User: One histidine stands out on the helical face of this target, a Bacteroidota deacetylase of the PgdA/CDA1 family, because four side chains of a nanobody crowd around it. I'd like to learn from that nanobody what makes a better binder here. These are the two chains.
Target: MAYFRPPGWVKRIFPEFIWSFPEETDSVFLTFDDGPIPEITPWVLDQLDFYGAKATFFCLGKNVEMHPEVFQMIKDRGHSVGNHSYSHIKGWGTDSLDYVHDIDLAESLITTNLFRPPYGRIKPSQVHVLKERYKFILWDVLSRDYSWTLSGKGCAKNVLNVVRPGSIIVFHDSKKAEKNLRYALPIVLEGLKAKGYKMKDIRL
Starting nanobody: EVQLVESGGGQVETGGSLRLSCQASGSLSSFDGIAWFRQRPGKEREFVATIFFGSGRTTYGSSVKGRFTISRDNAKSTVYLQMNSLKPEDTAVYYCYAVRGNRHSWGQGTQVTVSS

A model of the two together, with the target as the first chain:
Amino acid sequence: MAYFRPPGWVKRIFPEFIWSFPEETDSVFLTFDDGPIPEITPWVLDQLDFYGAKATFFCLGKNVEMHPEVFQMIKDRGHSVGNHSYSHIKGWGTDSLDYVHDIDLAESLITTNLFRPPYGRIKPSQVHVLKERYKFILWDVLSRDYSWTLSGKGCAKNVLNVVRPGSIIVFHDSKKAEKNLRYALPIVLEGLKAKGYKMKDIRL
Amino acid sequence: EVQLVESGGGQVETGGSLRLSCQASGSLSSFDGIAWFRQRPGKEREFVATIFFGSGRTTYGSSVKGRFTISRDNAKSTVYLQMNSLKPEDTAVYYCYAVRGNRHSWGQGTQVTVSS
Repeated sequence: MAYFRPPGWVKRIFPEFIWSFPEETDSVFLTFDDGPIPEITPWVLDQLDFYGAKATFFCLGKNVEMHPEVFQMIKDRGHSVGNHSYSHIKGWGTDSLDYVHDIDLAESLITTNLFRPPYGRIKPSQVHVLKERYKFILWDVLSRDYSWTLSGKGCAKNVLNVVRPGSIIVFHDSKKAEKNLRYALPIVLEGLKAKGYKMKDIRL
Repeated sequence: EVQLVESGGGQVETGGSLRLSCQASGSLSSFDGIAWFRQRPGKEREFVATIFFGSGRTTYGSSVKGRFTISRDNAKSTVYLQMNSLKPEDTAVYYCYAVRGNRHSWGQGTQVTVSS
């Protein structure tokens, strides 16, 4: 449930997708979706600083537009940023023009070559249009910090039980995930440090 | 449902100016932003300019920055694109695009032709 191994047919349809960094021997890649959010995102940044960790923040254009100072804090503290669309648009069931141009709006606010599809949902035709501008970053460890039925302790345990060298780990610096995030993230950071992992941002 | 109606397109000589209008149904303050995109012959639609209504920020594509200006008139529920120093490369159908939450709408487009 927390661990993702894409089926072979998904990899064949989407060869551009990065699910993990299997060549890594001692590093993991924390990622945060749906920010920046006042109070929540700065708290995440403080946690990362305490553990000497860097991460990648896949920001919504609408939040960057409303909170440019918090967005700048992410960059000033040495983290990477990525595009997560403007409105959190999903590719499935959405016209491809609407999809691509929502991403273009976010691009006008966020300078990056990293993109993560909201919900992990994008069509091959949309990938074809975007692949010249973006590296597509998915994941192999999902915390599920947004879940109503999973506790913060459960989120932390699921991450720490499945994480491996090169894992891309997803949390959400969002209001929906805040309760679980605030509980789980310190536990995960301490656990990753205790396991000897370096915590790096994604640079490609 | 949001409806967007573009107007102001036409034919102009190189170096000339045009002002496009995008009239929205309802108040502009109800949108996150309104943008212009264009589709040049044989090309994909590309970003031109955006005005965001929450922050008041404007952004521009690199090929039009310094020549085009996006603005608004709240009383008329209208967003404008002032296009100066036009080049043949600016020949395209120009589309108005609006975002409100996770809803998005397109206008029908207006043709701009820049002659040599």

Reply: That histidine is H101 of the target, and the binder residues around it are F37, R45, Y97 and W106. Numbers simply count along each chain as shown, so they may differ from antibody schemes. CDR2 lies over target residues E65, Y86, L105, S108 and L109, while CDR3 reaches Y86, I89, D98, H101 and L105. Every structure and outcome we discuss is a model's prediction, and experiments could disagree. The starting nanobody is our first reference.

User: Let's begin in CDR2. Does F to S at position 52 weaken or strengthen the binder's grip on the target?

Reply: It weakens it, and the predicted loss is large. In the reference, F52 lies against E65, Y86 and L109 of the target. With S52 the model finds no binding arrangement it trusts, so there are no new contacts to compare. A likely reason is that serine is too small and polar to replace a broad apolar ring. The reference stays as it was.

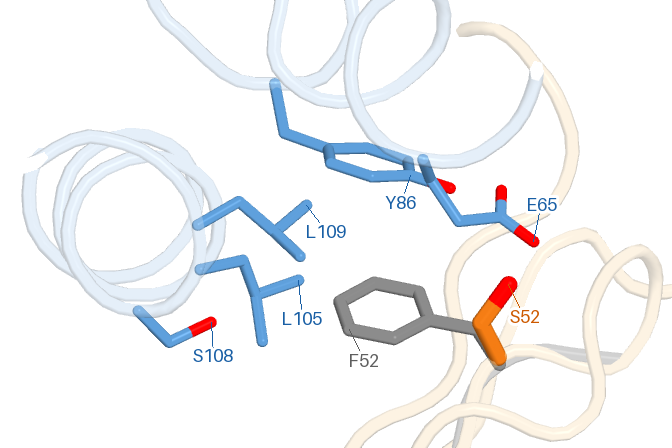
Close-up of F to S at position 52, laid onto the earlier design's pose, with the old side chain gray, the new one orange, and target residues E65, Y86, L105, S108 and L109 blue. Here and below, any dashes link polar atoms that lie close in one sampled model; only those that persist from model to model count as bonds in the text.

User: Asparagine is a little bigger than serine. If F to N at position 52 were built instead, would it beat the reference?

Reply: Probably not; it is predicted to fall far short. F52 again gives up its place against E65, Y86 and L109, and again the model offers no dependable pose for the variant. Asparagine has more bulk than serine, but its amide is polar, which probably suits this partly greasy patch poorly. F52 stays.

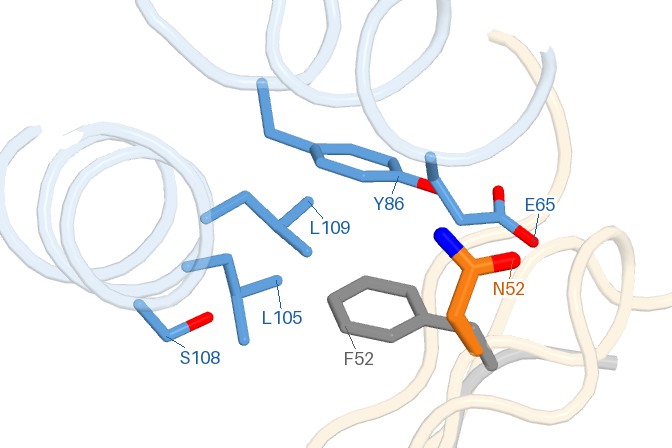
Close-up of F to N at position 52, laid onto the earlier design's pose, near target residues E65, Y86, L105, S108 and L109.

User: Now CDR3. Is the variant with N to Q at position 102 an improvement or a regression over the reference?

Reply: An improvement, by prediction, and a clear one. N102 only grazes S87 on a target loop. Q102 rests against S87, and its side chain hydrogen-bonds to the backbone of S87 and H88. Glutamine carries the same amide as asparagine on a longer chain, which may be what lets it reach the loop. The binder's R45 loses its packing on H101, a cost that seems to be outweighed. This replacement is kept, so the new reference carries Q102.

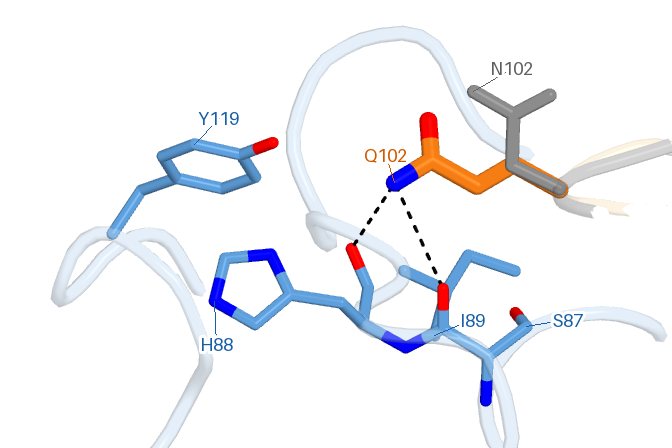
Close-up of N to Q at position 102, with target residues S87, H88, I89 and Y119.

User: With Q102 in place, could G to R at position 54, in CDR2, cost the binder some of its grip?

Reply: No, the predicted grip stays about as before. G54 has only slight contact with E65 and M66 of the target. R54 forms a salt bridge with E65 and lies against M66, which looks like a gain on paper. Perhaps it adds little because the binder's S55 already hydrogen-bonds to E65. With no clear advantage, the replacement isn't carried forward.

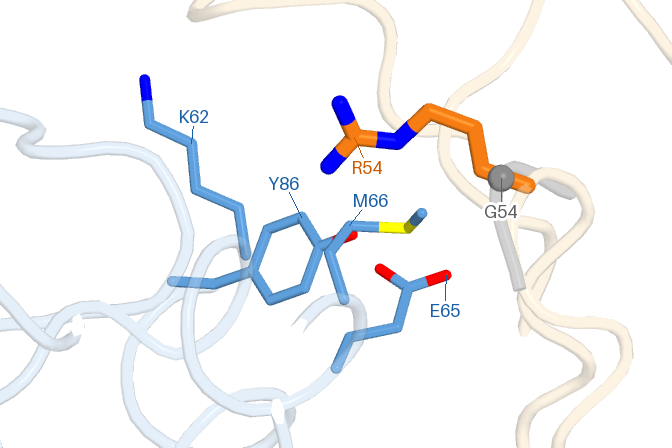
Close-up of G to R at position 54, with target residues K62, E65, M66 and Y86.

User: Give me a verdict on R to I at position 57, also in CDR2: tighter, looser or the same?

Reply: About the same, according to the model. R57 touches V64, E65, P68 and L109 of the target only lightly, despite its charge and length. I57 packs more firmly, but on E65 alone. Trading several loose contacts for one closer one may simply balance out. The reference keeps R57.

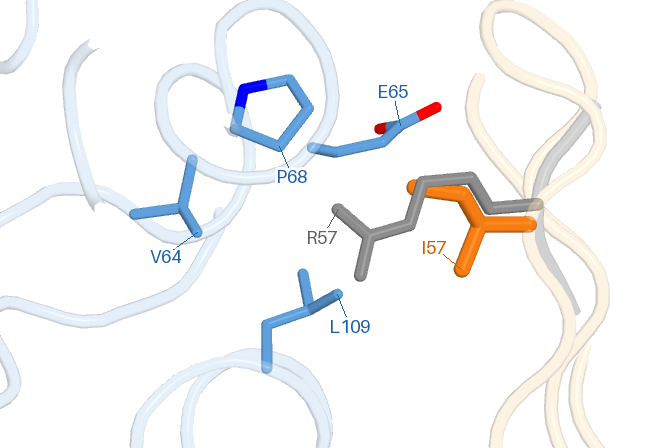
Close-up of R to I at position 57, with target residues V64, E65, P68 and L109.

User: Back to CDR3, and to a neighbor of H101. In which direction does Y to H at position 97 push binding?

Reply: Upward, by a plain margin in the predictions. The contacts don't explain why. Y97 hydrogen-bonds to the backbone of D98 and packs on H101 and L105, whereas H97 keeps only a light touch on L105. The binder's H104 also stops packing on I89. Histidine is smaller than tyrosine, so relief of crowding is possible, but that is a guess. The replacement is kept, and the reference now carries both Q102 and H97.

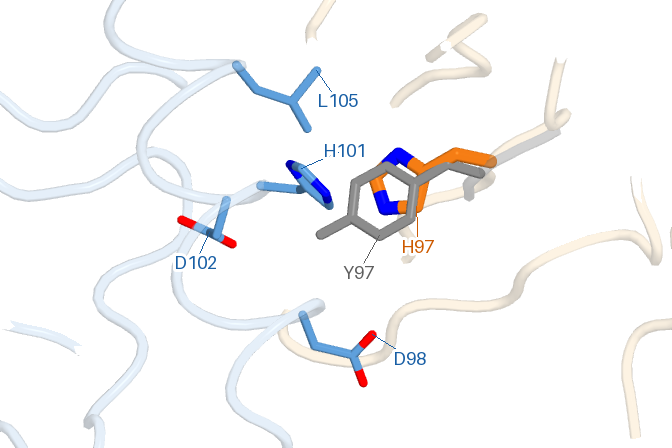
Close-up of Y to H at position 97, with target residues D98, H101, D102 and L105.

User: Does H to I at position 104, further along CDR3, weaken or strengthen the grip of this new reference?

Reply: It weakens it severely, as modelled. In the reference, H104 packs on D98 and D102 of the target and hydrogen-bonds to D102. For I104 the model reaches no trustworthy pose. Isoleucine's side chain can't hydrogen-bond, so it is probably a poor partner for two acidic residues. H104 stays.

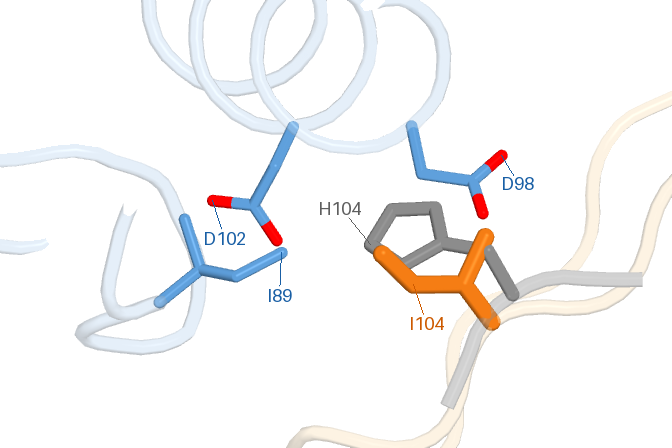
Close-up of H to I at position 104, with target residues I89, D98 and D102.

User: Suppose Q to S at position 102 were built. Would it beat the reference?

Reply: Probably not; the prediction puts it clearly behind. Q102 packs on S87 and hydrogen-bonds to the backbone of S87 and H88, while S102 merely brushes S87 and I89. Serine is likely too short to hold the loop as glutamine does. Elsewhere, a salt bridge between the binder's D32 and the target's K62 disappears, so the loss may not come from position 102 alone. Q102 remains.

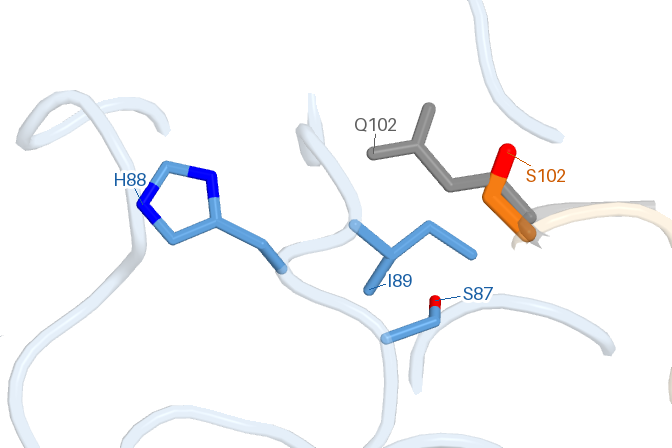
Close-up of Q to S at position 102, with target residues S87, H88 and I89.

User: In CDR2, is the variant with S to F at position 55 an improvement or a regression?

Reply: A regression, plain but not extreme, in the predictions. S55 packs on E65 and hydrogen-bonds to it through both its backbone and its side chain. F55 keeps the backbone bond, loses the other, and packs on M66 instead. The ring's new apolar contact probably doesn't repay the lost polar one. The D32 to K62 salt bridge goes too, which may add to the damage. S55 is retained.

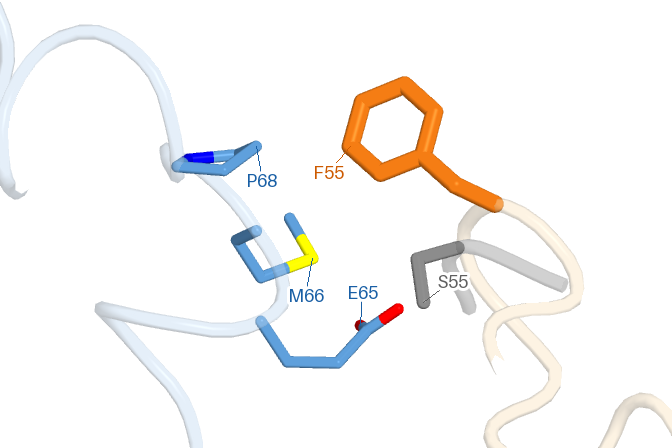
Close-up of S to F at position 55, with target residues E65, M66 and P68.

User: That salt bridge has come up twice. Could D to N at position 32, in CDR1, cost the binder some of its grip?

Reply: Yes, the grip is expected to loosen a great deal. D32 pairs with K62 of the target and also packs on Y86. N32 keeps the packing but not the salt bridge. Asparagine is close to aspartate in size but carries no charge, so losing the attraction to the lysine is the likely cause. D32 stays in the reference.

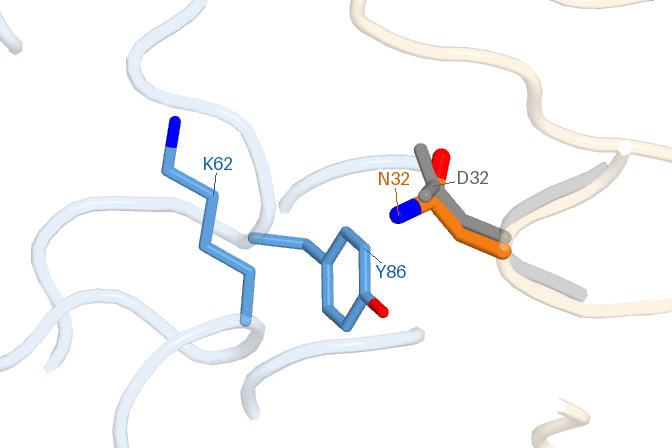
Close-up of D to N at position 32, with target residues K62 and Y86.

User: Position 57 again, this time R to F. Tighter, looser or the same?

Reply: Looser, by a clear predicted margin. R57's light contacts with V64, E65, P68 and L109 give way to packing on P68 alone. Isoleucine at this position came out level, so an apolar side chain isn't ruled out in itself; the larger, flat ring may be what fits badly. R57 is kept.

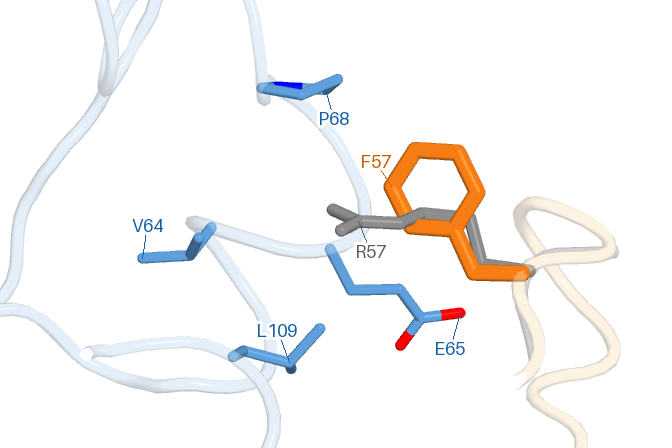
Close-up of R to F at position 57, with target residues V64, E65, P68 and L109.

User: Serine and asparagine both shrink position 52. In which direction does F to W, a larger aromatic, push binding?

Reply: Downward, plainly, though the model does settle on a pose this time. W52 keeps F52's contacts with E65, Y86 and L109 and adds L105. Around it, the binder's D32 gains a hydrogen bond to Y86 but loses its salt bridge with K62, and S55 no longer packs on E65. The extra bulk may be disturbing these neighbors. The reference keeps F52.

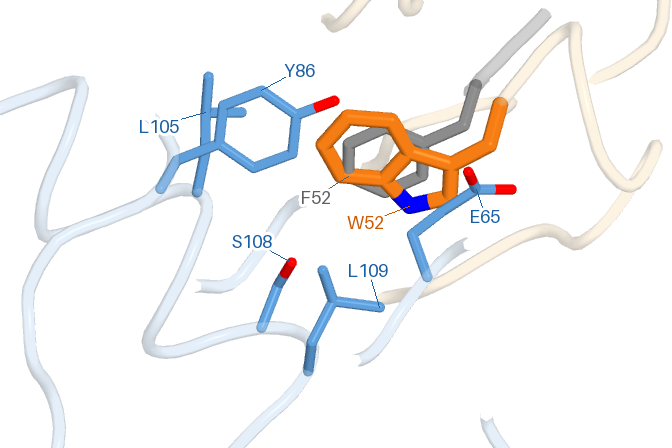
Close-up of F to W at position 52, with target residues E65, Y86, L105, S108 and L109.

User: Does D to E at position 32, which keeps the negative charge, weaken or strengthen the grip?

Reply: It weakens it, clearly, in the model's view. E32 still packs on Y86, but the salt bridge with K62 is gone even though the charge remains. Glutamate's longer side chain is perhaps a worse fit in this spot. The binder's V99 also stops packing on L105, so the bridge may not be the whole story. D32 stays.

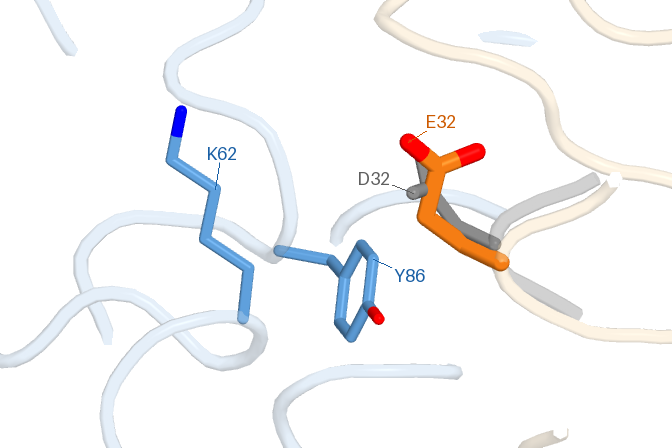
Close-up of D to E at position 32, with target residues K62 and Y86.

User: At the far end of CDR2, if T to I at position 59 were built, would it beat the reference?

Reply: Probably not; a large shortfall is predicted. T59 hydrogen-bonds to S108 of the target and packs on S108 and L109. I59 packs on S108 only. Isoleucine has no hydroxyl, so the lost hydrogen bond is a likely cause. The binder's S55 also loses its packing on E65. T59 is retained.

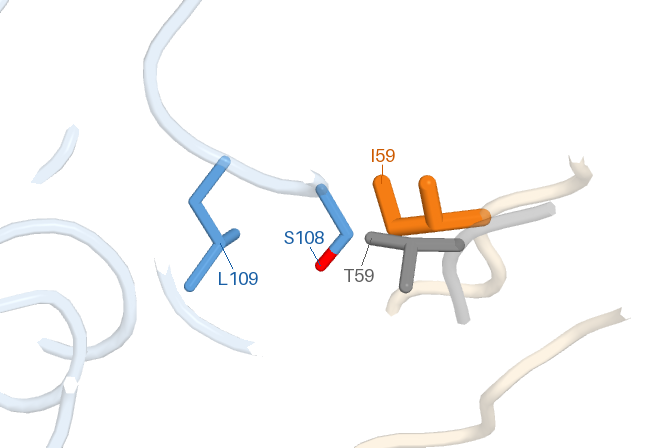
Close-up of T to I at position 59, with target residues S108 and L109.

User: Tyrosine is the closest relative of phenylalanine. Is F to Y at position 52 an improvement or a regression?

Reply: A regression, and a large one as computed. Y52 packs on the same E65, Y86 and L109 as F52, so its own contacts don't account for the drop. Two other binder contacts vanish: D32 with Y86, and V99 with L105. The only addition is a hydroxyl, and its polarity or its small extra size may be unwelcome here. F52 holds its place.

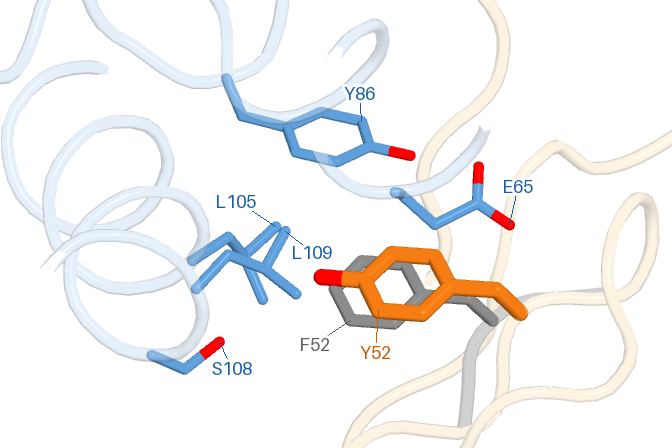
Close-up of F to Y at position 52, with target residues E65, Y86, L105, S108 and L109.

User: Could T to Q at position 50, at the start of CDR2, cost the binder some of its grip?

Reply: Yes, heavily, by prediction. Q50 still packs on L105, as T50 does, and the binder's F47 even gains contact with that leucine. Against this, D32 no longer packs on Y86. These shifts don't fully explain so large a drop, though a longer polar side chain may be awkward against a leucine. T50 stays.

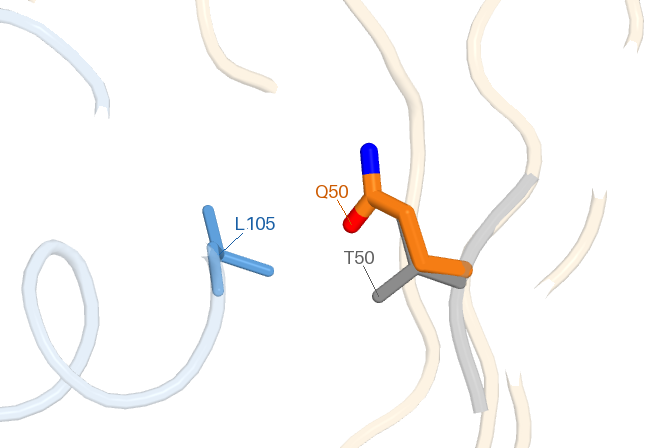
Close-up of T to Q at position 50, with target residue L105.

User: And a verdict on F to E at position 52: tighter, looser or the same?

Reply: Much looser, the model suggests. F52's packing on E65, Y86 and L109 has no counterpart to compare, because no credible pose emerges for E52. Glutamate would put a negative charge near the target's own E65, and repulsion there is a plausible reason. The reference is unchanged.

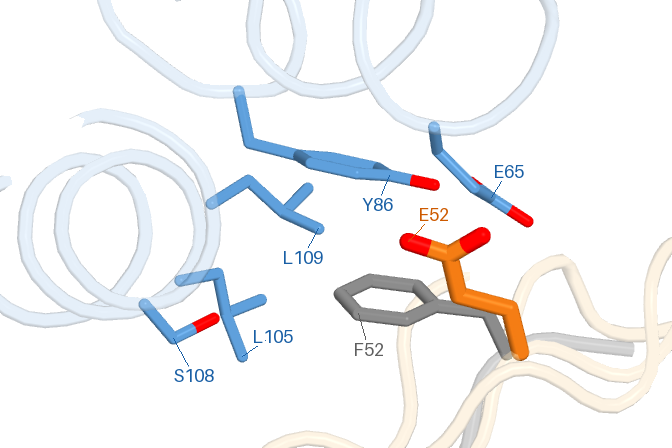
Close-up of F to E at position 52, laid onto the earlier design's pose, near target residues E65, Y86, L105, S108 and L109.

User: Which design comes out on top, then?

Reply: The reference carrying Q102 and H97, with everything else as in the start. It is predicted to bind far better than the starting nanobody, though the model is only moderately confident in its interface.
Final design: EVQLVESGGGQVETGGSLRLSCQASGSLSSFDGIAWFRQRPGKEREFVATIFFGSGRTTYGSSVKGRFTISRDNAKSTVYLQMNSLKPEDTAVYYCHAVRGQRHSWGQGTQVTVSS

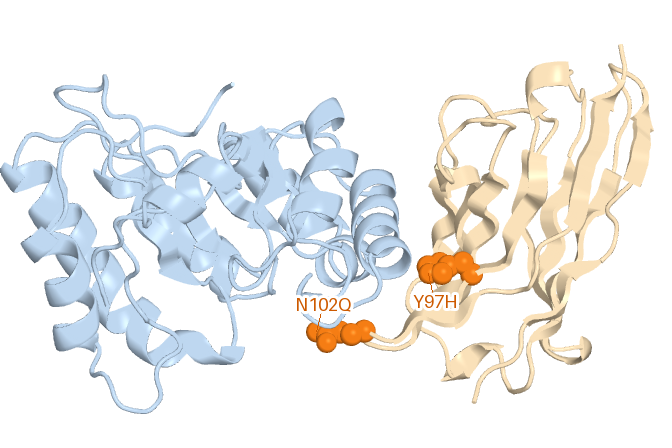
The whole final complex, with the target pale blue, the binder pale orange, and the side chains that differ from the start shown as orange spheres.

User: What does this target want from a binder?

Reply: The predictions favor a phenylalanine at position 52, set against E65, Y86 and L109. Small, polar or charged replacements do very badly there, and the other two aromatics, tyrosine and tryptophan, fall short as well. Around it, small hydroxyl-bearing side chains do best among those tried: T50 on L105, S55 on E65 and T59 on S108. Swapping in a longer polar side chain at 50, or an apolar one at 55 or 59, is best avoided.

At position 32, aspartate suits K62. Neither its neutral look-alike nor the longer acid keeps the salt bridge, though other contacts shift with the longer one. At position 102, a side chain that is long enough and has an amide can hold the backbone of S87 and H88; asparagine and serine both do worse. At position 104, histidine suits the acidic pair D98 and D102, and isoleucine doesn't.

Position 97 favors histidine over tyrosine, for reasons the contacts leave open. Positions 54 and 57 offer little: new contacts there bring no clear gain, and a bulky ring at 57 hurts. F37, R45, F47 and W106 also line the interface, around H101 and S108, but no replacement tests them, so their importance remains an open question.